The target is L-rhamnose mutarotase from Treponema maltophilum.

Target sequence: MEKAFKMKLKPGCKAEYKKRHDAIWPELKKAISESGVYDYSIYLDEETLTLFAVQKVKPGSNPDKQKDMEIVRKWWDMMADIMDVNPDNSPVCTDLPCMFHMD

Starting nanobody, numbered sequentially along the chain: QVQLVESGGGLAQAGGSLRLSCAASGRTSDIPSMAWFRQPPGKEREFVAAGFLKNGLTYYADSVKGRFTISRDNAKNTVYLQMNSLKPEDTAVYYCAAGKIFALSTEEYYDYWGQGTQVTVSS

Here is the predicted structure of the unmutated complex.
């Protein structure tokens, strides 16, 4: 199942966002994959600073359980200085409905 | 071109305390994280603690949580490991490490290593 959502990058932080994700912690990558997420890409609209995430989720998986993982919370704390976050440092996310899919 | 020199190791009694220091020199301005690892006798090197220099975030191995504290003196480019409530199982050579990326407990992400300092905890 495909899932898409958007987040917001702070001004001037494009290069830093890319740098941090290019060096993603292996422990975080493992945690994301074990939650059932794969084919995960994040795109940036530079005009609005909107980050668009698209990912696939294995049937029966619950990626929302990531919020209970210490490694995920540490990643959020580390990323909080360059993006819009909630009080617990999770990214402010808006789910996006799928408007078209073609095999 | 970063050099790390550990100091402060030695002999302690169980329940005692030691403070390790790691002095960094060279091109330290682009080092976002520093960490402590240890190698117990006859075992593989294992993660102890990490600190991210930009935001002060810390992370600890479960075996040392609540007993050990990583900290930094920014003026001296020195990272510390305060080791309280020492146990014989804490006996190891302790290594300071530094990485060019935001590393955590993954040893392969640390580019620079000190020579190690021996810590021995007697029962």
């Amino acid at each position: 199942m495909e899932k898409a959502f958007k987040m917001k990058l702070k001004p001037g932080c494009k290069a830093e966002y890319k740098k941090r994700h290019d060096a993603i912690w292996p422990e975080l990558k493992k945690a994301i994959s074990e939650s059932g997420v794969y084919d995960y890409s994040i795109y940036l609209d530079e005009e609005t600073l909107t980050l668009f995430a698209v990912q696939k989720v294995k049937p029966g998986s619950n990626p929302d359980k990531q919020k209970d993982m210490e490694i995920v919370r540490k990643w959020w704390d580390m990323m909080a200085d360059i993006m819009d976050v909630n009080p617990d440092n999770s990214p402010v996310c808006t789910d996006l409905p799928c408007m078209f899919h073609m095999d | 071109q970063v050099q790390l020199v550990e100091s402060g190791g030695g002999l302690a009694q169980a329940g005692g305390s030691l403070r390790l220091s790691c002095a960094a020199s060279g091109r330290t301005s682009d080092i976002p994280s520093m960490a402590w690892f240890r190698q117990p006798p006859g075992k593989e090197r294992e993660f102890v603690a990490a600190g991210f220099l930009k935001n002060g975030l810390t992370y600890y191995a479960d075996s040392v949580k609540g007993r050990f504290t990583i900290s930094r003196d920014n003026a001296k480019n020195t990272v510390y490991l305060q080791m309280n409530s020492l146990k014989p199982e804490d006996t190891a050579v302790y290594y300071c490490a530094a990485g060019k990326i935001f590393a955590l407990s993954t040893e392969e992400y640390y580019d620079y290593w000190g020579q190690g300092t021996q810590v021995t905890v007697s029962s």

All structures and outcomes here come from computational prediction, and none has been confirmed by experiment.

Q: The starting binder is the first incumbent and has no reliable pose from which to read contacts. Do its replacements Y59R in CDR2 and L104I in CDR3 compromise predicted binding?

A: Yes, they do. The pose stays uncertain, and the effect of trading a ring for a positive charge cannot be separated from that of reshaping the leucine.

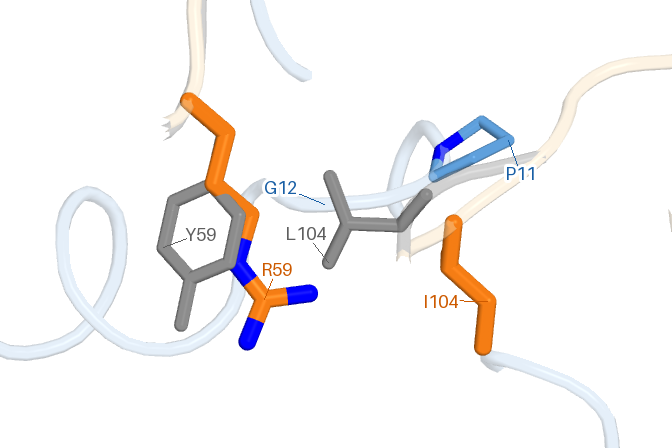
Y59R and L104I near target P11 and G12, with the old binder laid onto the new pose, old side chains gray, new ones orange and target residues blue. Here and below, any dashes link polar atoms that lie close in one sampled model; some don't hold up in repeat predictions, and the text doesn't count them.

Q: Do L57I and Y59R, both at CDR2 positions with unknown contacts, leave predicted binding unchanged?

A: No, it goes down, and no clear pose emerges. Y59R is common to both candidates so far, which makes it a suspect, but neither tests it alone.

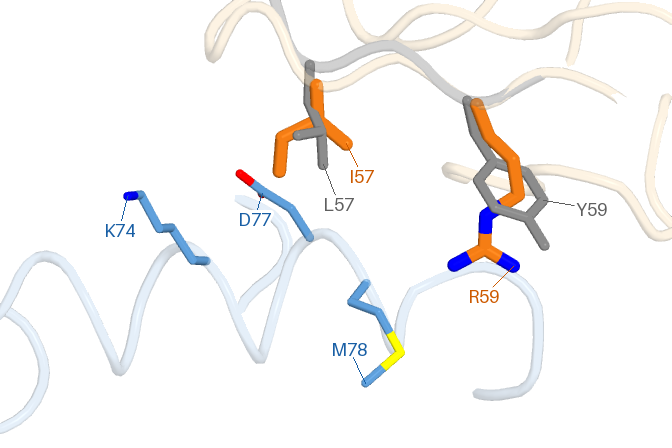
L57I and Y59R beside target K74, D77 and M78.

Q: L104W puts a large indole in place of a CDR3 leucine with no established partner. If built, would this candidate be expected to beat the incumbent?

A: Probably not; it is predicted to fall short. Its placement is too doubtful to show why.

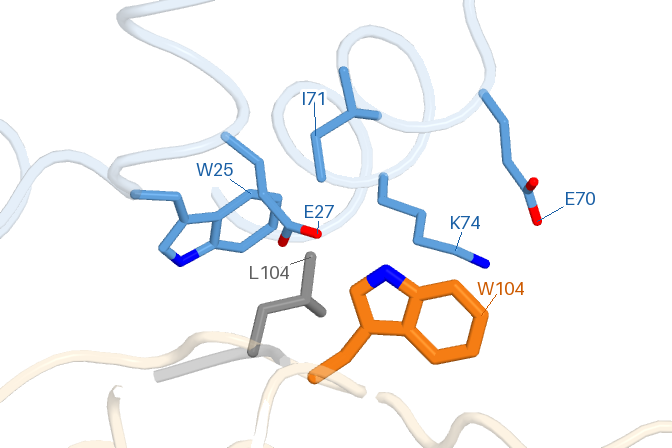
L104W with target W25, E27, I71 and K74.

Q: Is modelled binding lower or higher after L57F and L104N, which make the still unplaced CDR2 leucine aromatic and the CDR3 leucine polar?

A: Lower. The binder remains unsettled on the target, and either replacement could be responsible.

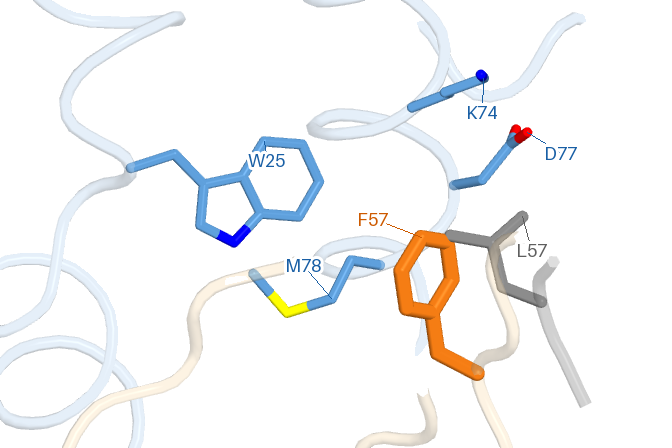
L57F with target W25, K74, D77 and M78.

Q: Does L57Y alone, swapping that CDR2 leucine of unknown contacts for a phenol ring, compromise predicted binding?

A: Yes, it does. A large ring may suit this position poorly, though there is no dependable pose to confirm that.

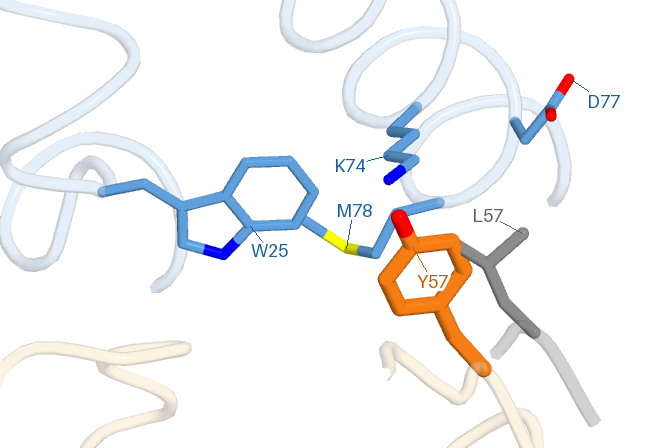
L57Y with target W25, K74, D77 and M78.

Q: Binder F102 in CDR3 has no assignable partners either. Does F102L, which keeps it hydrophobic but removes the ring, leave computed binding unchanged?

A: No, it goes down. The pose is still unresolved, so a need for a flat aromatic surface here is only an inference.

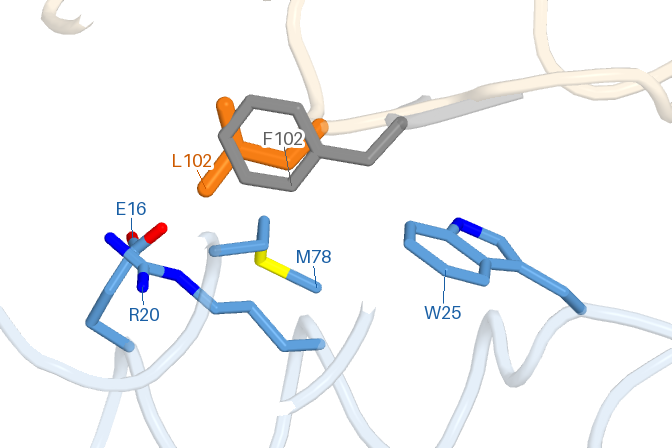
F102L among target E16, R20, W25 and M78.

Q: Would L104F, placing a phenyl ring at the CDR3 leucine whose partners are unknown, be expected to beat the incumbent?

A: Probably not; they are predicted to be about even, and the incumbent stays. Phenylalanine seems better tolerated than the larger tryptophan, but it brings no convincing pose.

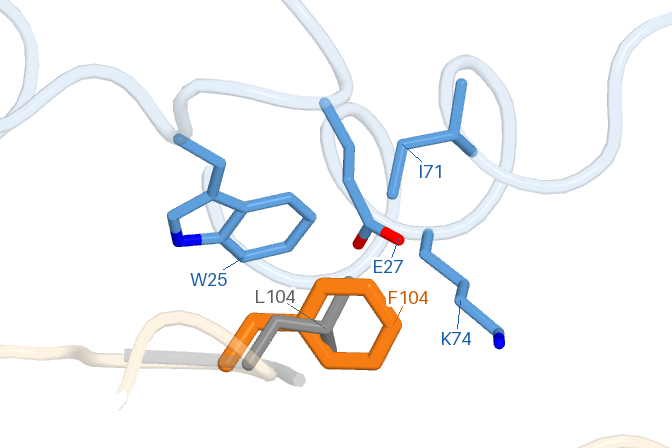
L104F with target W25, E27, I71 and K74.

Q: F52E puts an acid in CDR2, and S105A removes a hydroxyl from CDR3, both at positions without defined contacts. Is predicted binding lower or higher?

A: Lower. With both changed together and no trustworthy pose, the cause is open.

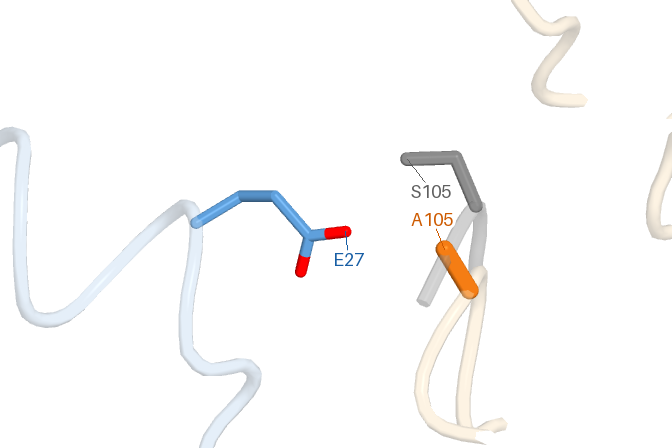
S105A beside target E27.

Q: Does F102Y, adding a hydroxyl to the CDR3 ring whose partners are undefined, compromise predicted binding?

A: No, it is an improvement, and this candidate becomes the incumbent. The binder now adopts a definite pose, with Y102 resting against target R20 and M78 and its backbone hydrogen bonding to target W25. An aromatic face suits both arginine and methionine, which may be why leucine does worse. The hydroxyl has no evident bonding partner, so the contacts do not explain the advantage over phenylalanine.

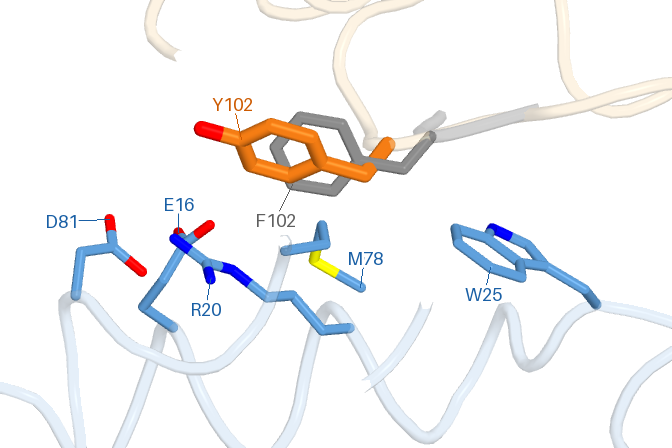
F102Y among target E16, R20, W25, M78 and D81.

Q: Binder L53 in CDR2 makes no lasting contact, while Y109 in CDR3 lies against target A23. Do L53F and Y109R leave predicted binding unchanged?

A: No, it goes up sharply, and both are carried forward. R109 hydrogen bonds to the backbone of target A23 and I24 and leans on P26, while F53 finds no consistent partner. Arginine's long reach and hydrogen bond donors suit exposed backbone carbonyls, a plausible source of the gain, although neither replacement is tested alone.

CDR2 also shifts. Binder L57 moves from target K74 to D77 and M78, binder T58 loses its backbone bond to K74, and binder Y59 leaves target I71.

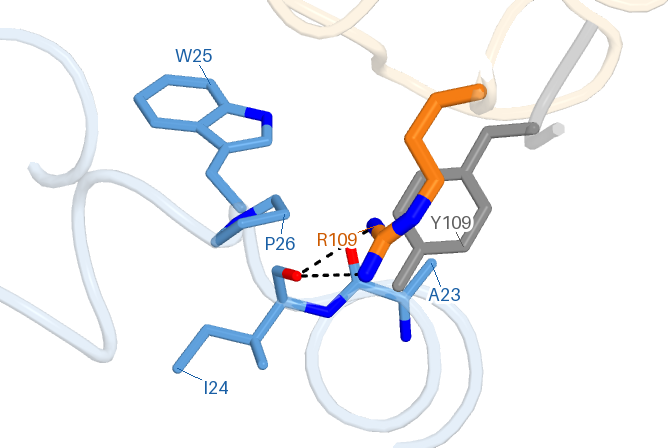
Y109R with target A23, I24, W25 and P26.

Q: Binder L57 now sits against target D77 and M78. If built, would the shorter L57V be expected to beat the incumbent?

A: Most likely, yes, and by a wide predicted margin, so it becomes the incumbent. V57 touches target K74 as well as D77 and M78. Binder T58 regains its backbone bond to K74, and binder N55 settles against M78 and hydrogen bonds to its backbone. Binder F52, I101 and T106 give up contacts with target M78, A23 and P26, respectively. The compact valine probably lets CDR2 lie closer to the target helix, outweighing those losses.

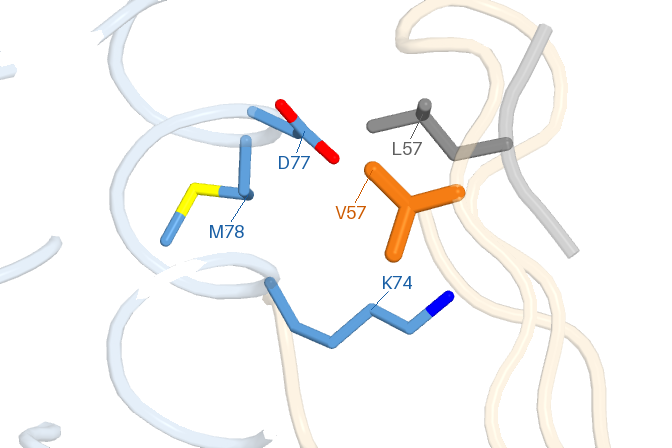
L57V against target K74, D77 and M78.

Q: Binder L104 rests on target W25. Is modelled binding lower or higher after L104N on its own?

A: Much lower, and the binder loses its defined pose. Asparagine is close to leucine in size, so the likely problem is a polar amide where the tryptophan favors a hydrophobic neighbor.

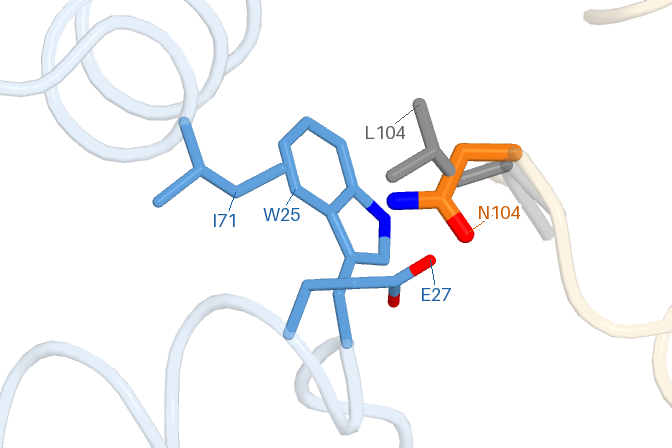
L104N laid onto the earlier design's pose, near target W25, E27 and I71.

Q: Binder N55 in CDR2 touches target M78 and bonds to its backbone. Does N55Y compromise predicted binding?

A: Yes, severely. Y55 hydrogen bonds to target R20 and contacts M78 and D81, but the bond to the M78 backbone is gone. Binder F52 gains contact with target M78, and binder L104 and S105 make new contacts with target E27. Meanwhile binder V57 loses target D77 and M78, and binder Y59 loses target E70. The ring probably pries CDR2 from its seat on the helix, a cost the new contacts do not repay.

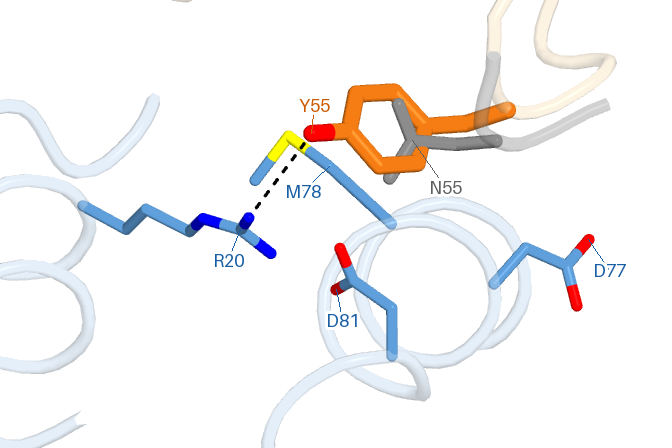
N55Y with target R20, D77, M78 and D81.

Q: Does L104V, shortening the CDR3 side chain that meets target W25, leave computed binding unchanged?

A: No, it drops steeply, and the pose becomes unreliable. Valine is still hydrophobic but may not reach the indole, suggesting that length and shape matter here too.

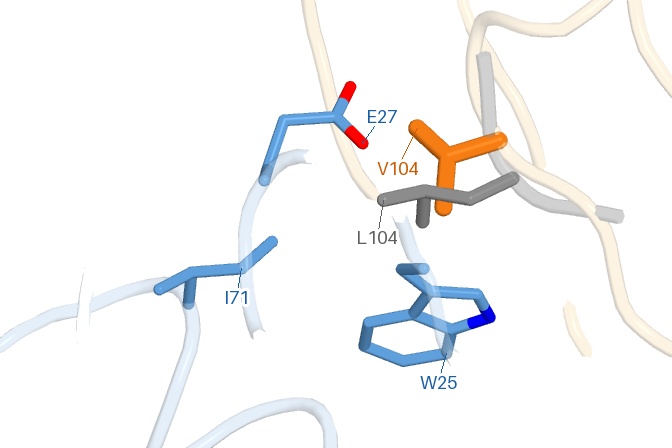
L104V laid onto the earlier design's pose, near target W25, E27 and I71.

Q: Binder V57 nestles among target K74, D77 and M78. Would V57Y be expected to beat the incumbent?

A: Probably not; it is predicted to fall far short. No credible pose remains. Tyrosine is likely too bulky against this helix, in keeping with L57Y in the starting binder.

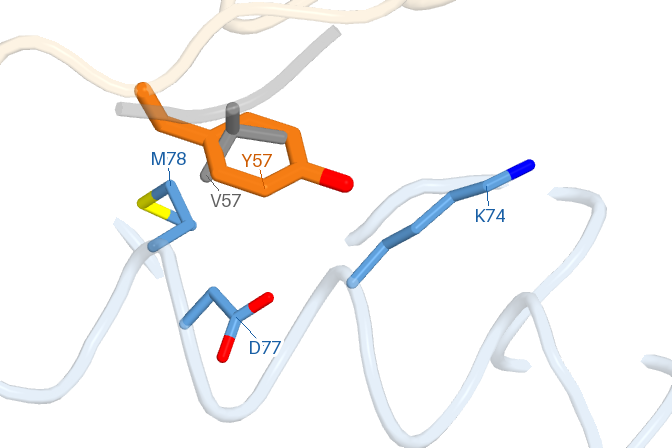
V57Y with target K74, D77 and M78.

Q: Binder F52 in CDR2 lies against target W25. Is predicted binding lower or higher after F52Y?

A: Much lower. Y52 hydrogen bonds to target R20 and touches M78, but no longer meets W25. Satisfying the hydroxyl may draw the ring away from a more valuable nonpolar contact. The same chemical change thus has opposite predicted effects at binder positions 52 and 102.

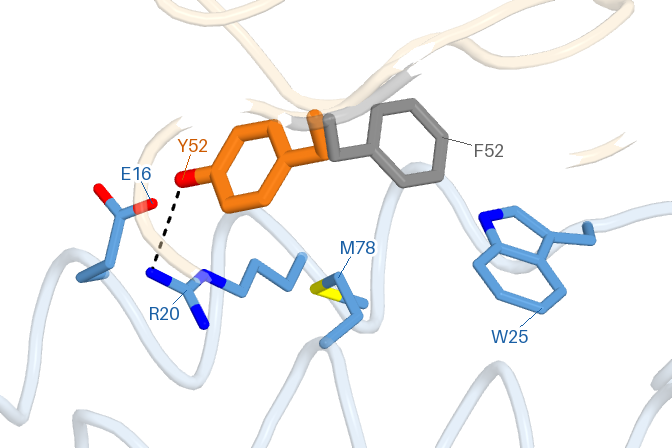
F52Y among target E16, R20, W25 and M78.

Q: Binder V57 contacts target K74, D77 and M78, and binder S105 hydrogen bonds to target E27. Do V57W and S105H compromise predicted binding?

A: Yes, heavily, and the binder can no longer be placed with confidence. Tryptophan may crowd the helix and histidine may disrupt the bond to E27, but their effects cannot be separated.

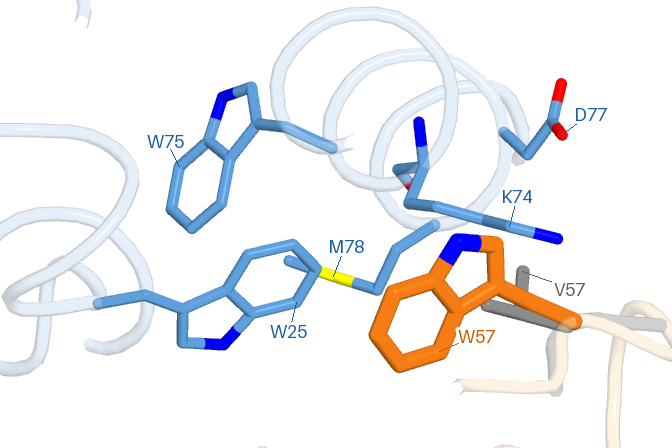
V57W laid onto the earlier design's pose, near target W25, K74, W75, D77 and M78.

The best design overall carries L53F, L57V, F102Y and Y109R, and is predicted to bind far better than the start, with a well-defined interface.

Final sequence: QVQLVESGGGLAQAGGSLRLSCAASGRTSDIPSMAWFRQPPGKEREFVAAGFFKNGVTYYADSVKGRFTISRDNAKNTVYLQMNSLKPEDTAVYYCAAGKIYALSTEERYDYWGQGTQVTVSS

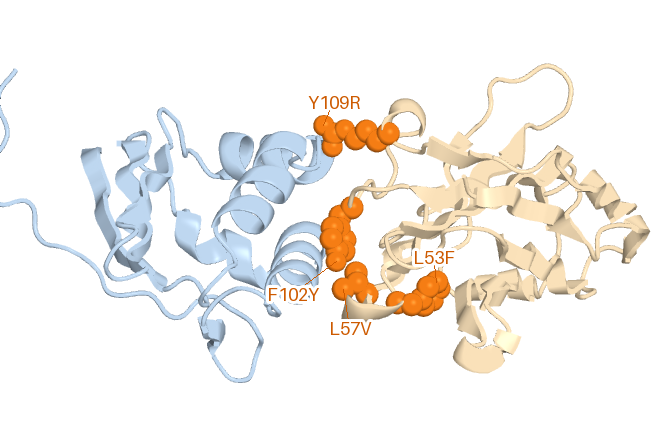
The whole final complex, with the target pale blue, the binder pale orange and side chains that differ from the start as orange spheres.

The predictions favor a binder whose CDR2 fits closely along the target helix spanning E70 to M78. That means a compact hydrophobic valine at 57 and an asparagine at 55 to bond to the backbone of target M78. Binder T58 adds a backbone bond to target K74, binder Y59 covers target E70 and I71, and framework K65 forms a salt bridge with E70.

Around target W25, the predictions favor nonpolar side chains with enough reach, as in binder F52 and L104, alongside a tyrosine at 102 against target R20 and M78. Polar contacts complete the site: binder S105 bonds to target E27, and binder R109 to the backbone of target A23 and I24. Binder F53 is retained, but its own contribution is unknown.

The predictions argue against bulky rings at binder positions 55 and 57, a hydroxyl on the ring at 52, leucine at 102, and a polar, shortened or very large side chain at 104. A new hydrogen bond appears to be a poor trade when it displaces the packing on target W25 or along the helix.